User: The target is a type II toxin-antitoxin system PemK/MazF family toxin from Bacillales.

Target sequence: MMEMEKKASFRNGKQIQMFVKRGELWRADLSGLDAFNRREVILLILQNDMGNRFSPTSIAVLSAKEDQEDDQYIETIYRKTSYGFLKIRLDVCQLSTIDKRGRLIERLGRVNDRILENIERKYAVLLKGA

Starting antibody Fv, with heavy (H:) and light (L:) chains each numbered sequentially: VH: QVQLVQSGAEVKKPGSSVKVSCKASGGSSGNNNYSWVRQAPGQGLEWMGSILMDLGKINYAQKFQGRVTITADESTSTAYMELSSLRSEDTAVYYCARVELFYLEHWGQGTLVTVSS VL: DIQMTQSPSSVSASVGDRVTITCRASQGIKKNLNWYQQKPGKAPKLLIYAASLLQSGVPSRFSGSGSGTDFTLTISSLQPEDFATYYCQQPKIPTTFGQGTKVEIK

Structure prediction before any mutation:
């Protein structure tokens, strides 16, 4: 696995540095992309790691707007970080494809599988067809 | 819209304590992370500490550890900062500010605390 | 603790001038730097976050740059309403501010 990726990646380190993993929380710049004109958000990487390894983009859940009320589609996470204790409200209705190299600022950590399962359950409700 | 309203100006004697309140209105579902920042006359900004109301988790600046107590009442959306053993050097405007992600976006109007004999 | 050092402490400038304020961190902070403007008698106002991202409603004549330890705030064409004191801030706990740079009319 690592040997195959060395062949596909440049040894200058630029492209390997943008590998993200499912469940990671990131500070991100949404300038020009966000429907609500937000610049910085927190997002959670949902794309599986095979996709994350080889795609220039990833699929992520964005944080809710500050003034947005909680509802059944908001997953709230509390985390101790180097910035202090953060309350992170992820809105599963805000699913986006994000350019990894251009928009990701700083990794804040990785959520556990229970949080990912909660988000998957919320998507099951949100995306239920007829 | 988040608005932060602080308690009024106070005049205190050296050695006493002061407790400043900061009541938030609007944005009740959003972030409940508040910082206290003071500014002595003609001086810069100095962070004193912060609290996440939801969990009551607090960080204090080391300079004020032991003299500052930060508390909150989530039911009234009010944060408090109490500074004890006041000295004349504690004369300052005390601000509360709501932390948005990684910056102080909403600020109270400030509370002037004057310490004089 | 991460110490933040601003320079200059004050600058005298005329309307239309380009003003540059620097902020140096005592250790690397990547792009974790915010800039605030404070007018007399008022609370500070956020101008720039993440070193270079303009807060909503801030005029485009304000810009920020830098990474690591050295950061700048630039006002490309100073306006009368820009006479104020400017503070840099690193937001990691324990959060610290620079000592301020006063921009005053010449």
């Amino acid at each position: 696995m690592m040997e195959m990726e060395k062949k596909a990646s440049f040894r200058n380190g630029k492209q390997i540095q943008m590998f993200v993993k499912r469940g990671e929380l990131w500070r991100a710049d949404l300038s020009g992309l966000d429907a609500f004109n937000r610049r910085e958000v927190i997002l959670l990487i949902l794309q599986n790691d095979m996709g994350n390894r080889f795609s220039p983009t990833s699929i992520a859940v964005l944080s809710a707007k500050e003034d947005q009320e909680d509802d059944q589609y908001i997953e709230t996470i509390y985390r101790k970080t180097s910035y202090g204790f953060l309350k992170i409200r992820l809105d599963v209705c805000q699913l986006s494809t994000i350019d990894k190299r251009g928009r990701l600022i700083e990794r804040l950590g990785r959520v556990n599988d229970r949080i990912l399962e909660n988000i998957e359950r919320k998507y099951a409700v949100l995306l239920k067809g007829a | 819209q988040v608005q932060l309203v602080q308690s009024g100006a106070e005049v205190k004697k050296p050695g006493s304590s002061v407790k400043v309140s900061c009541k938030a209105s609007g944005g009740s579902s959003g972030n409940n992370n508040y910082s206290w920042v003071r500014q002595a006359p003609g001086q810069g900004l100095e962070w004193m500490g912060s609290i996440l109301m939801d969990l009551g988790k607090i960080n204090y600046a080391q300079k004020f550890q032991g003299r500052v107590t930060i508390t909150a009442d989530e039911s009234t959306s009010t944060a408090y900062m109490e500074l004890s053993s006041l000295r004349s050097e504690d004369t300052a405007v005390y601000y509360c500010a709501r932390v948005e992600l990684f910056y102080l976006e909403h600020w109270g109007q400030g509370t002037l605390v004057t310490v004089s004999s | 603790d991460i110490q933040m050092t601003q320079s200059p402490s004050s600058v005298s400038a005329s309307v239309g001038d380009r003003v540059t304020i620097t902020c140096r961190a005592s250790q690397g902070i990547k792009k974790n730097l915010n800039w605030y403007q404070q007018k007399p008698g008022k609370a500070p106002k956020l101008l720039i976050y993440a070193a270079s991202l303009l807060q909503s409603g801030v005029p485009s004549r304000f810009s920020g740059s830098g990474s690591g330890t050295d950061f700048t705030l630039t006002i490309s064409s100073l306006q009368p309403e820009d006479f104020a004191t400017y503070y840099c801030q690193q937001p990691k706990i324990p959060t610290t501010f620079g000592q301020g740079t006063k921009v005053e009319i010449k």

Expert: Every structure and binding outcome here is a computed prediction, with no experimental measurement behind it.

User: The first round pairs H:N32E with H:N59Q. H:Asn32 in CDR-H1 grazes the target's Lys87, and H:Asn59 in CDR-H2 rests against its Phe85. Would these substitutions strengthen the predicted grip?

Expert: No, predicted binding stays roughly where it was, so the starting design remains the incumbent. H:Glu32 still only grazes Lys87, forming no salt bridge, and H:Gln59 rests on Phe85 as the shorter amide did.

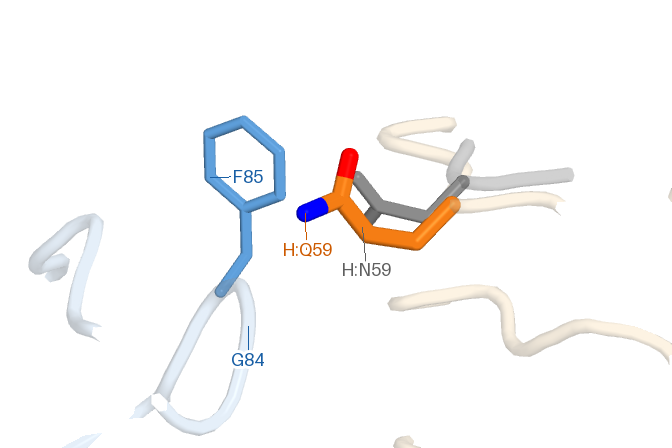
H:N59Q beside target Gly84 and Phe85, with the old side chain gray, the new one orange and target residues blue. Each close-up shows one of several predicted models, with close polar atoms joined by dashes; the text counts only contacts that most of the models share.

User: In CDR-H3, H:Glu100 lies against the target's like-charged Glu66, while H:Glu105 has no steady partner. Is the interaction likely to be reinforced by H:E100Y and H:E105K?

Expert: Yes, likely reinforced, and this becomes the incumbent. H:Tyr100 lies against Glu66 without a charge, H:Lys105 forms a salt bridge to it, and H:His106 adds a hydrogen bond, although H:Arg98 loses its own bridge there. Removing acids from around a target carboxylate plausibly relieves repulsion, but neither substitution can be credited alone.

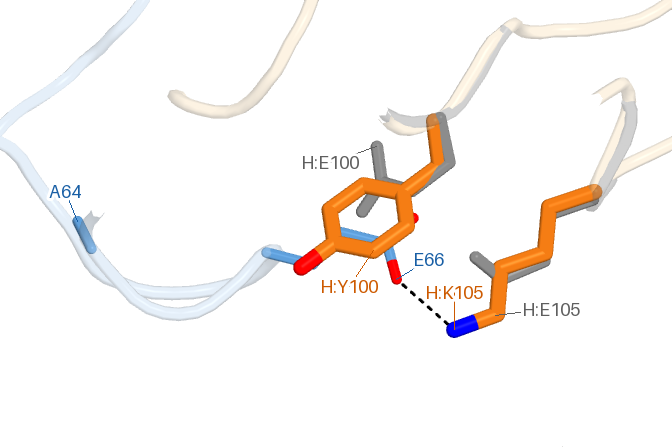
H:E100Y and H:E105K with target Ala64 and Glu66.

User: L:Asn32 in CDR-L1 hydrogen-bonds to target Arg27 and Tyr83. L:Ile93 in CDR-L3 touches Tyr83 and Gly84 and makes a backbone hydrogen bond with Ser82. Suppose L:N32S and L:I93V were present. Would the model give a poorer binder?

Expert: No, it is predicted to be about as good as before, and the incumbent stays. L:Ser32 keeps the same hydrogen bonds, and L:Val93 keeps the backbone bond and Tyr83 contact. L:Lys92 gains a hydrogen bond to Ser82, while H:Asn33 and H:Asn59 let go of Phe85. The smaller side chains seem sufficient for the main contacts.

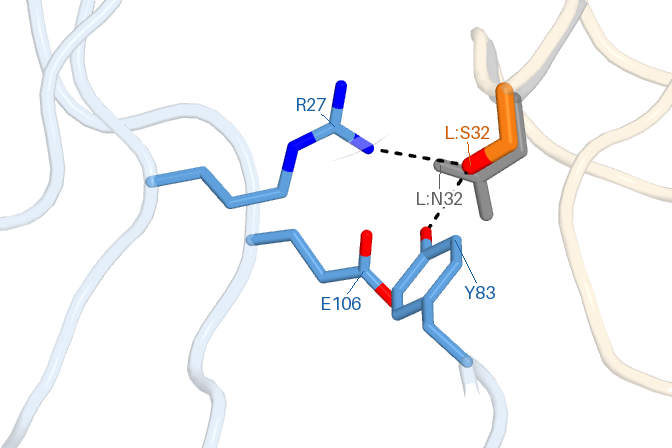
L:N32S with target Arg27, Tyr83 and Glu106.

User: Now L:N32S, replacing that same asparagine by Arg27 and Tyr83, comes with H:Y103R. H:Tyr103 in CDR-H3 only brushes the target's Glu40. How do they affect predicted recognition?

Expert: Recognition improves in the prediction, and both enter the incumbent. H:Arg103 forms a salt bridge with Glu40. L:Ser32 keeps its partners and here also reaches Glu106, while the same Phe85 contacts lapse. Since the serine brought no gain alongside L:I93V, the new charge pair is the likelier cause, though it is not tested alone.

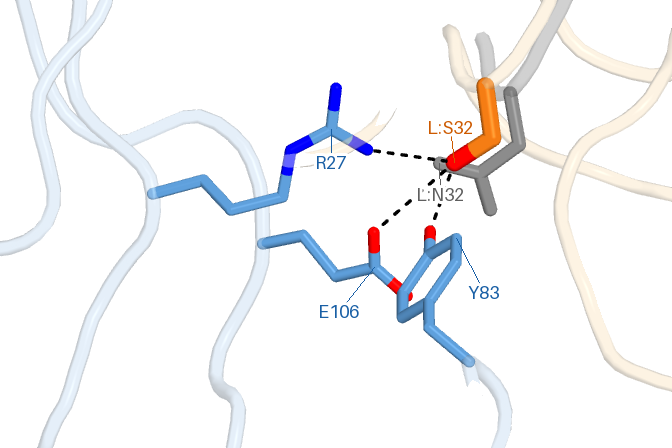
L:N32S and target Arg27, Tyr83 and Glu106.

User: In CDR-L1, L:Lys30 makes no lasting contact and L:Lys31 just reaches target Ile105. If the incumbent acquires L:K30I and L:K31R, which direction would computed binding move?

Expert: Upward, most likely, so both are carried forward. L:Ile30 settles against Glu106, while L:Arg31 lies along Ile105 and forms a salt bridge with Asp29. Arginine's longer reach and broad charged tip probably suit this spot, where an acid sits near a hydrophobic side chain. Either substitution, or both, may supply the gain.

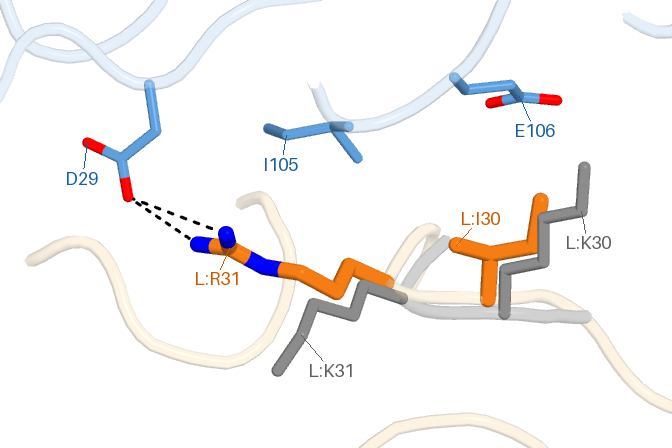
L:K30I and L:K31R with target Asp29, Ile105 and Glu106.

User: L:Ala50 in CDR-L2 lightly touches target Arg27 and Glu40. L:Lys92 in CDR-L3 lies against Ser82 and Tyr83, hydrogen-bonds to both, and bridges to Glu106. Would L:A50R with L:K92S strengthen the modelled grip?

Expert: No, the pair weakens the predicted grip and is dropped. L:Arg50 takes over Asp29 and Ile105, and L:Arg31 loses both, so the new arginine seems merely to displace an existing one. L:Ser92 retains only contact with Tyr83, and H:Leu101 comes away from Glu40. The cost could arise at either position.

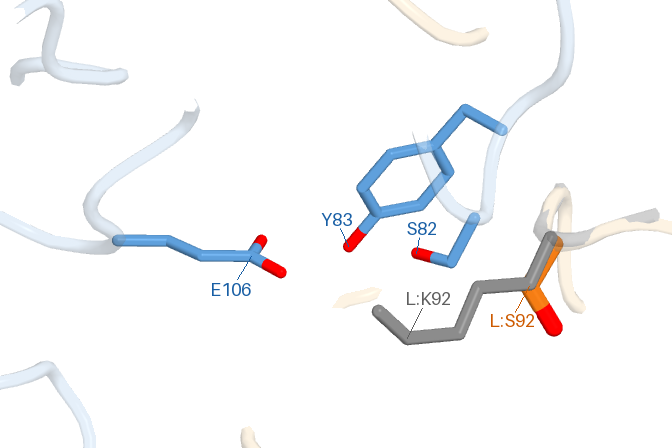
L:K92S with target Ser82, Tyr83 and Glu106.

User: Is the interaction likely to be reinforced by L:K92Y with L:I93V? These replace the lysine spanning target Ser82, Tyr83 and Glu106, and the isoleucine beside Ser82 and Tyr83.

Expert: No, likely left as is, and the incumbent holds. L:Tyr92 covers the same residues, with a hydrogen bond to Glu106 in place of the salt bridge. L:Val93 preserves the backbone bond, and H:Leu52 picks up Lys87. A positive charge at L:92 therefore appears optional.

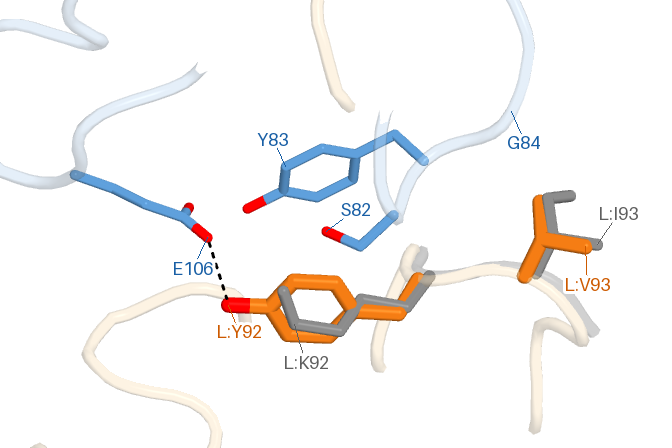
L:K92Y and L:I93V with target Ser82, Tyr83, Gly84 and Glu106.

User: Suppose H:N32Y and L:I93V were present, replacing the asparagine that skims target Lys87 and, again, the isoleucine by Ser82 and Tyr83. Would the predicted binder be poorer?

Expert: No, it is expected to be about as good, and neither is kept. H:Tyr32 hardly engages Lys87, just like asparagine and glutamate, suggesting a peripheral position. L:Val93 again holds its contacts, and L:Tyr49 gains one with Arg39.

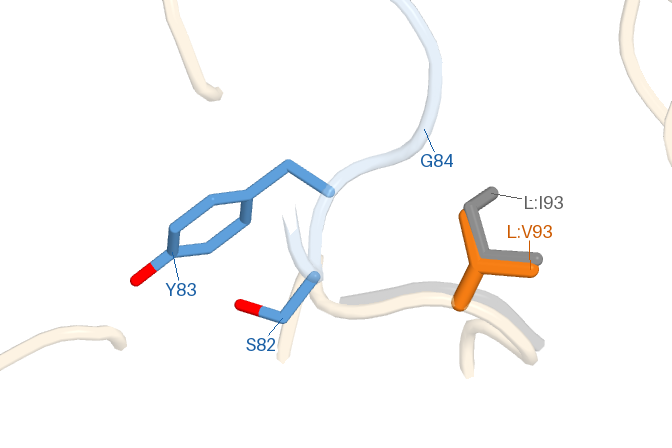
L:I93V with target Ser82, Tyr83 and Gly84.

User: L:Ser32 hydrogen-bonds to target Arg27 and Tyr83, and L:Ile93 sits against Tyr83 with its backbone bonded to Ser82. Could you help me understand the effect of L:S32D and L:I93M on modelled recognition?

Expert: Predicted recognition suffers, so the incumbent stands. L:Asp32 gains a salt bridge with Arg27 and keeps Tyr83, but it also lands close to Glu106. That repulsion may outweigh the bridge, whereas neutral serine and asparagine can bond here without it. L:Met93 keeps the isoleucine's contacts, making it the less obvious cause, though it cannot be excluded.

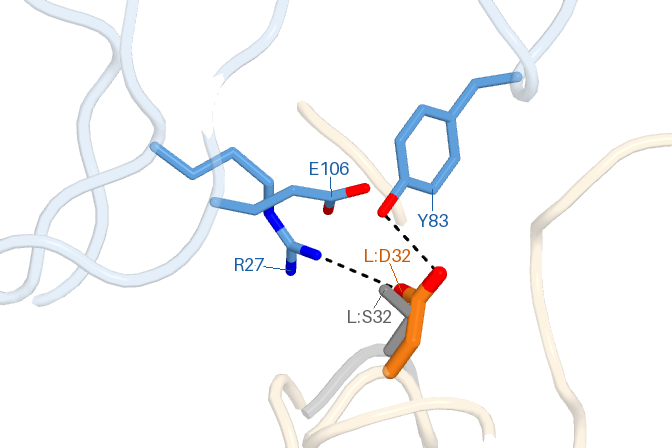
L:S32D with target Arg27, Tyr83 and Glu106.

User: H:Asn33 in CDR-H1 now only skirts target Phe85, and H:Leu55 in CDR-H2 leans on Tyr78. With H:N33S and H:L55E, which way would computed binding move?

Expert: Probably nowhere; it stays flat, and the incumbent is retained. H:Ser33 has no stable contact, while H:Glu55 still leans on Tyr78, presumably through its methylene groups. Nearby, H:Leu52 gains Lys87 and H:Asn59 regains Phe85, while L:Lys92 eases away from Ser82. This Tyr78 contact apparently does not require leucine.

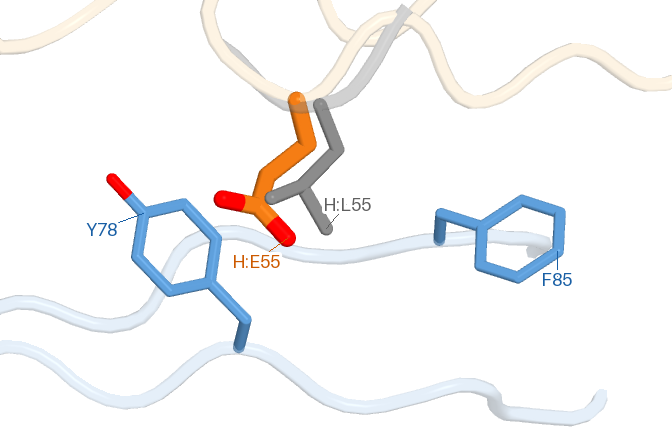
H:L55E with target Tyr78 and Phe85.

User: H:Lys57 in CDR-H2 lies on target Phe85, and L:Lys92 engages Ser82, Tyr83 and Glu106. Would H:K57V and L:K92N tighten the predicted grip?

Expert: No, modelled binding stays about level, and neither is adopted. H:Val57 supplies a nonpolar surface for Phe85, as the lysine's stem probably did. L:Asn92 gives up Glu106 but still touches Tyr83 and hydrogen-bonds to Ser82. Losing that salt bridge is thus unlikely to explain by itself the decline in the L:K92S round.

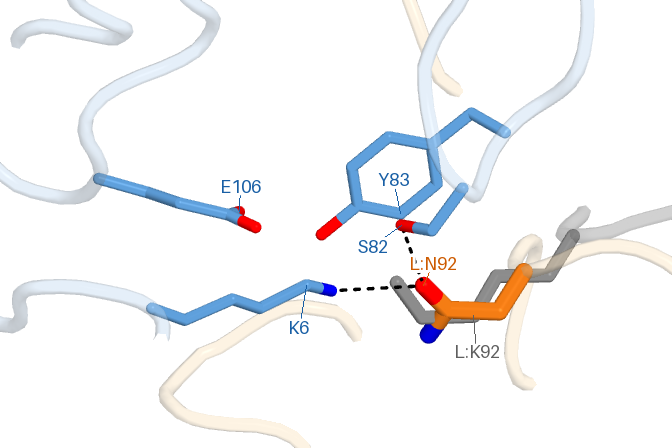
L:K92N with target Lys6, Ser82, Tyr83 and Glu106.

User: H:Lys105 forms a salt bridge with target Glu66, as L:Lys92 does with Glu106. Is the interaction likely to be reinforced by H:K105P and L:K92R?

Expert: No, it is predicted to be left much as it is, so the incumbent continues. L:Arg92 reproduces the lysine's hydrogen bonds and bridge. H:Pro105 has little contact with Glu66, while H:Tyr100 gains a hydrogen bond to the Ala64 backbone. Unless these changes offset the loss, the earlier gain near Glu66 may owe more to removing acids or adding tyrosine than to the lysine's bridge.

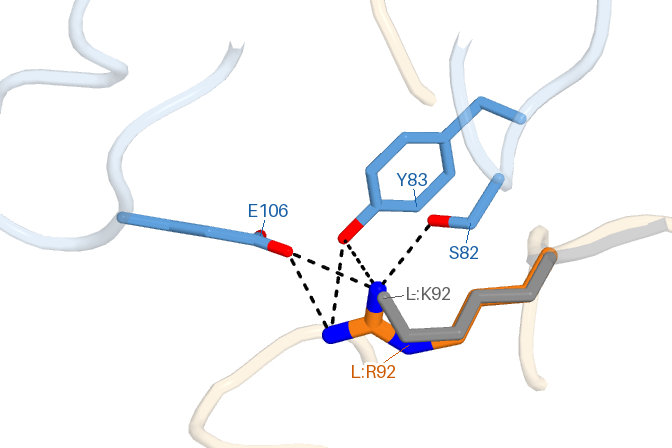
L:K92R with target Ser82, Tyr83 and Glu106.

User: L:Arg31 holds target Asp29 and Ile105, and L:Ser32 bonds to Arg27 and Tyr83. Suppose L:R31N and L:S32W were present. Would the predicted binder be poorer?

Expert: Yes, a far poorer one by prediction, and the pair is discarded. L:Asn31 hydrogen-bonds to Arg27 but loses Asp29 and Ile105. L:Trp32 makes broad contact with Arg27, Tyr83 and Glu106, yet H:Phe102 loses Arg27 and Ile42, and H:Leu101 loses Glu40. The bulky indole may push CDR-H3 out of its seat, although its effect cannot be separated from the loss of the arginine.

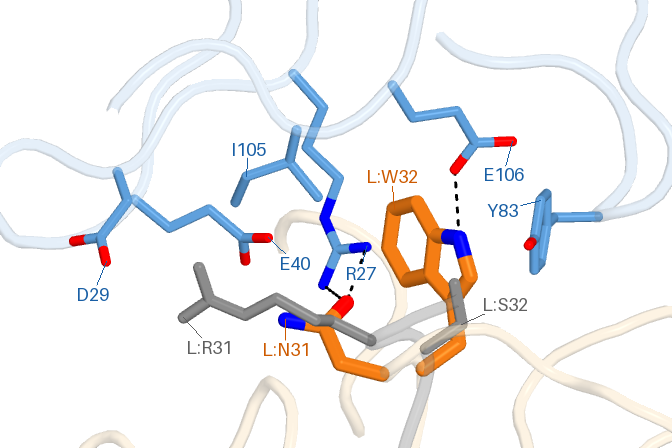
L:R31N and L:S32W with target Arg27, Asp29, Glu40, Tyr83, Ile105 and Glu106.

User: H:Ser28 in CDR-H1 touches target Asp67 and hydrogen-bonds to the Gln68 backbone. L:Tyr49, in the framework, rests against Glu40. What would H:S28R and L:Y49W do to computed recognition?

Expert: Recognition is predicted to suffer, and the incumbent remains. H:Arg28 trades the backbone bond for a salt bridge with Glu69, and L:Trp49 spreads over Arg39 and Glu40. Meanwhile H:Arg103 loses its bridge to Glu40, H:Leu101 loses contact there, and L:Leu53 leaves Asp29. Crowding by the larger ring is a plausible cause, but the arginine could also contribute.

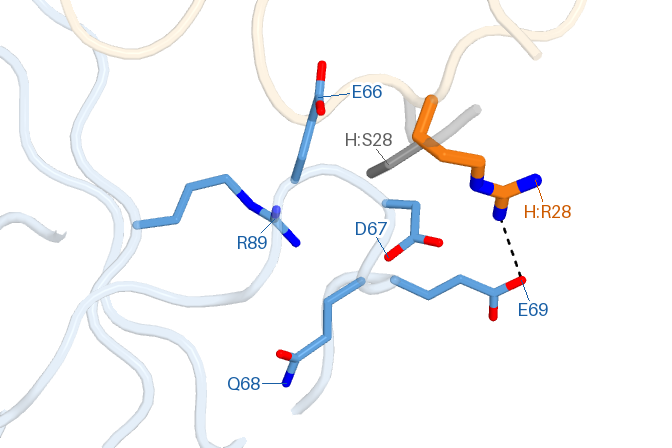
H:S28R with target Glu66, Asp67, Gln68, Glu69 and Arg89.

User: H:Asp54 in CDR-H2 hydrogen-bonds to target Tyr78 and forms a salt bridge with Lys87. L:Leu54 in CDR-L2 bonds to Arg39 through its backbone. If the incumbent acquires H:D54S and L:L54A, where would predicted binding go?

Expert: Probably nowhere; the prediction stays flat, and neither is carried forward. H:Ser54 and L:Ala54 keep only faint contact with those partners, while H:Asn33 recovers its hydrogen bond to the Phe85 backbone. The contacts do not readily explain why these losses cost so little.

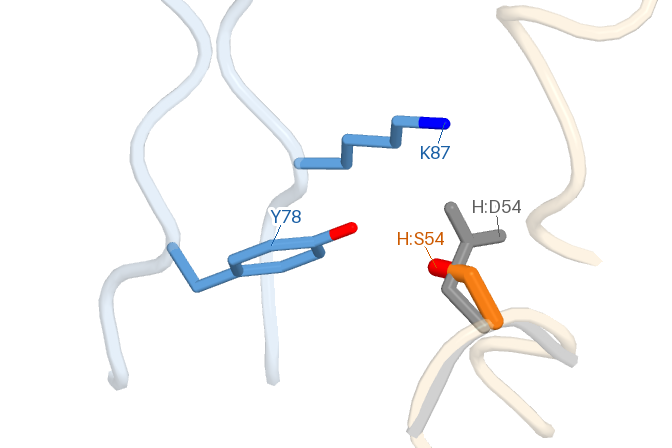
H:D54S with target Tyr78 and Lys87.

User: Which design is best overall, and what does this target want?

Expert: The best is the incumbent from round five, carrying H:E100Y, H:Y103R, H:E105K, L:K30I, L:K31R and L:N32S. It is predicted to bind far better than the start, with a confidently modelled interface.

Final sequence: VH: QVQLVQSGAEVKKPGSSVKVSCKASGGSSGNNNYSWVRQAPGQGLEWMGSILMDLGKINYAQKFQGRVTITADESTSTAYMELSSLRSEDTAVYYCARVYLFRLKHWGQGTLVTVSS VL: DIQMTQSPSSVSASVGDRVTITCRASQGIIRSLNWYQQKPGKAPKLLIYAASLLQSGVPSRFSGSGSGTDFTLTISSLQPEDFATYYCQQPKIPTTFGQGTKVEIK

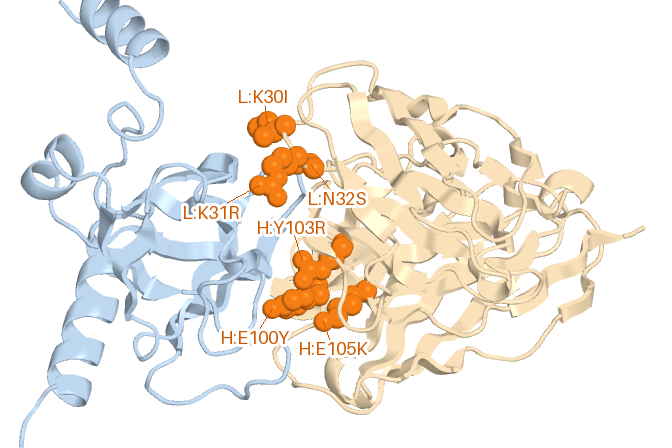
The whole final complex, with the target pale blue, the binder pale orange and side chains that differ from the start as orange spheres.

The predictions favor a hydrophobic CDR-H3 center with neutral or basic residues facing the target's acids. H:Leu101 and H:Phe102, never varied, sit on the target's strands at Glu40 and Ile42, with the phenylalanine also reaching Arg27, Tyr83, Leu86 and Leu108. Around them, the favored design sets H:Arg103 against Glu40, L:Arg31 against Asp29 and Ile105, and L:Ile30 against Glu106. Near the loop residue Glu66 it has H:Tyr100 and a non-acidic residue at H:105.

At L:32, the predictions favor a small, neutral hydrogen-bonding side chain for Arg27 and Tyr83. L:92 accepts lysine, arginine, tyrosine or asparagine, all of which reach both Ser82 and Tyr83, and valine can stand in for isoleucine at L:93. The CDR-H2 contacts with Tyr78, Phe85 and Lys87 look tolerant of change.

Since substitutions come in pairs, the warnings are inferences. The predictions argue against acids close to Glu66 or Glu106, tryptophan at L:32 or L:49, and an arginine at L:50 competing with L:Arg31. A new salt bridge appears in several designs with weaker predicted binding, so it seems worth adding only where it avoids like charges and leaves existing contacts in place.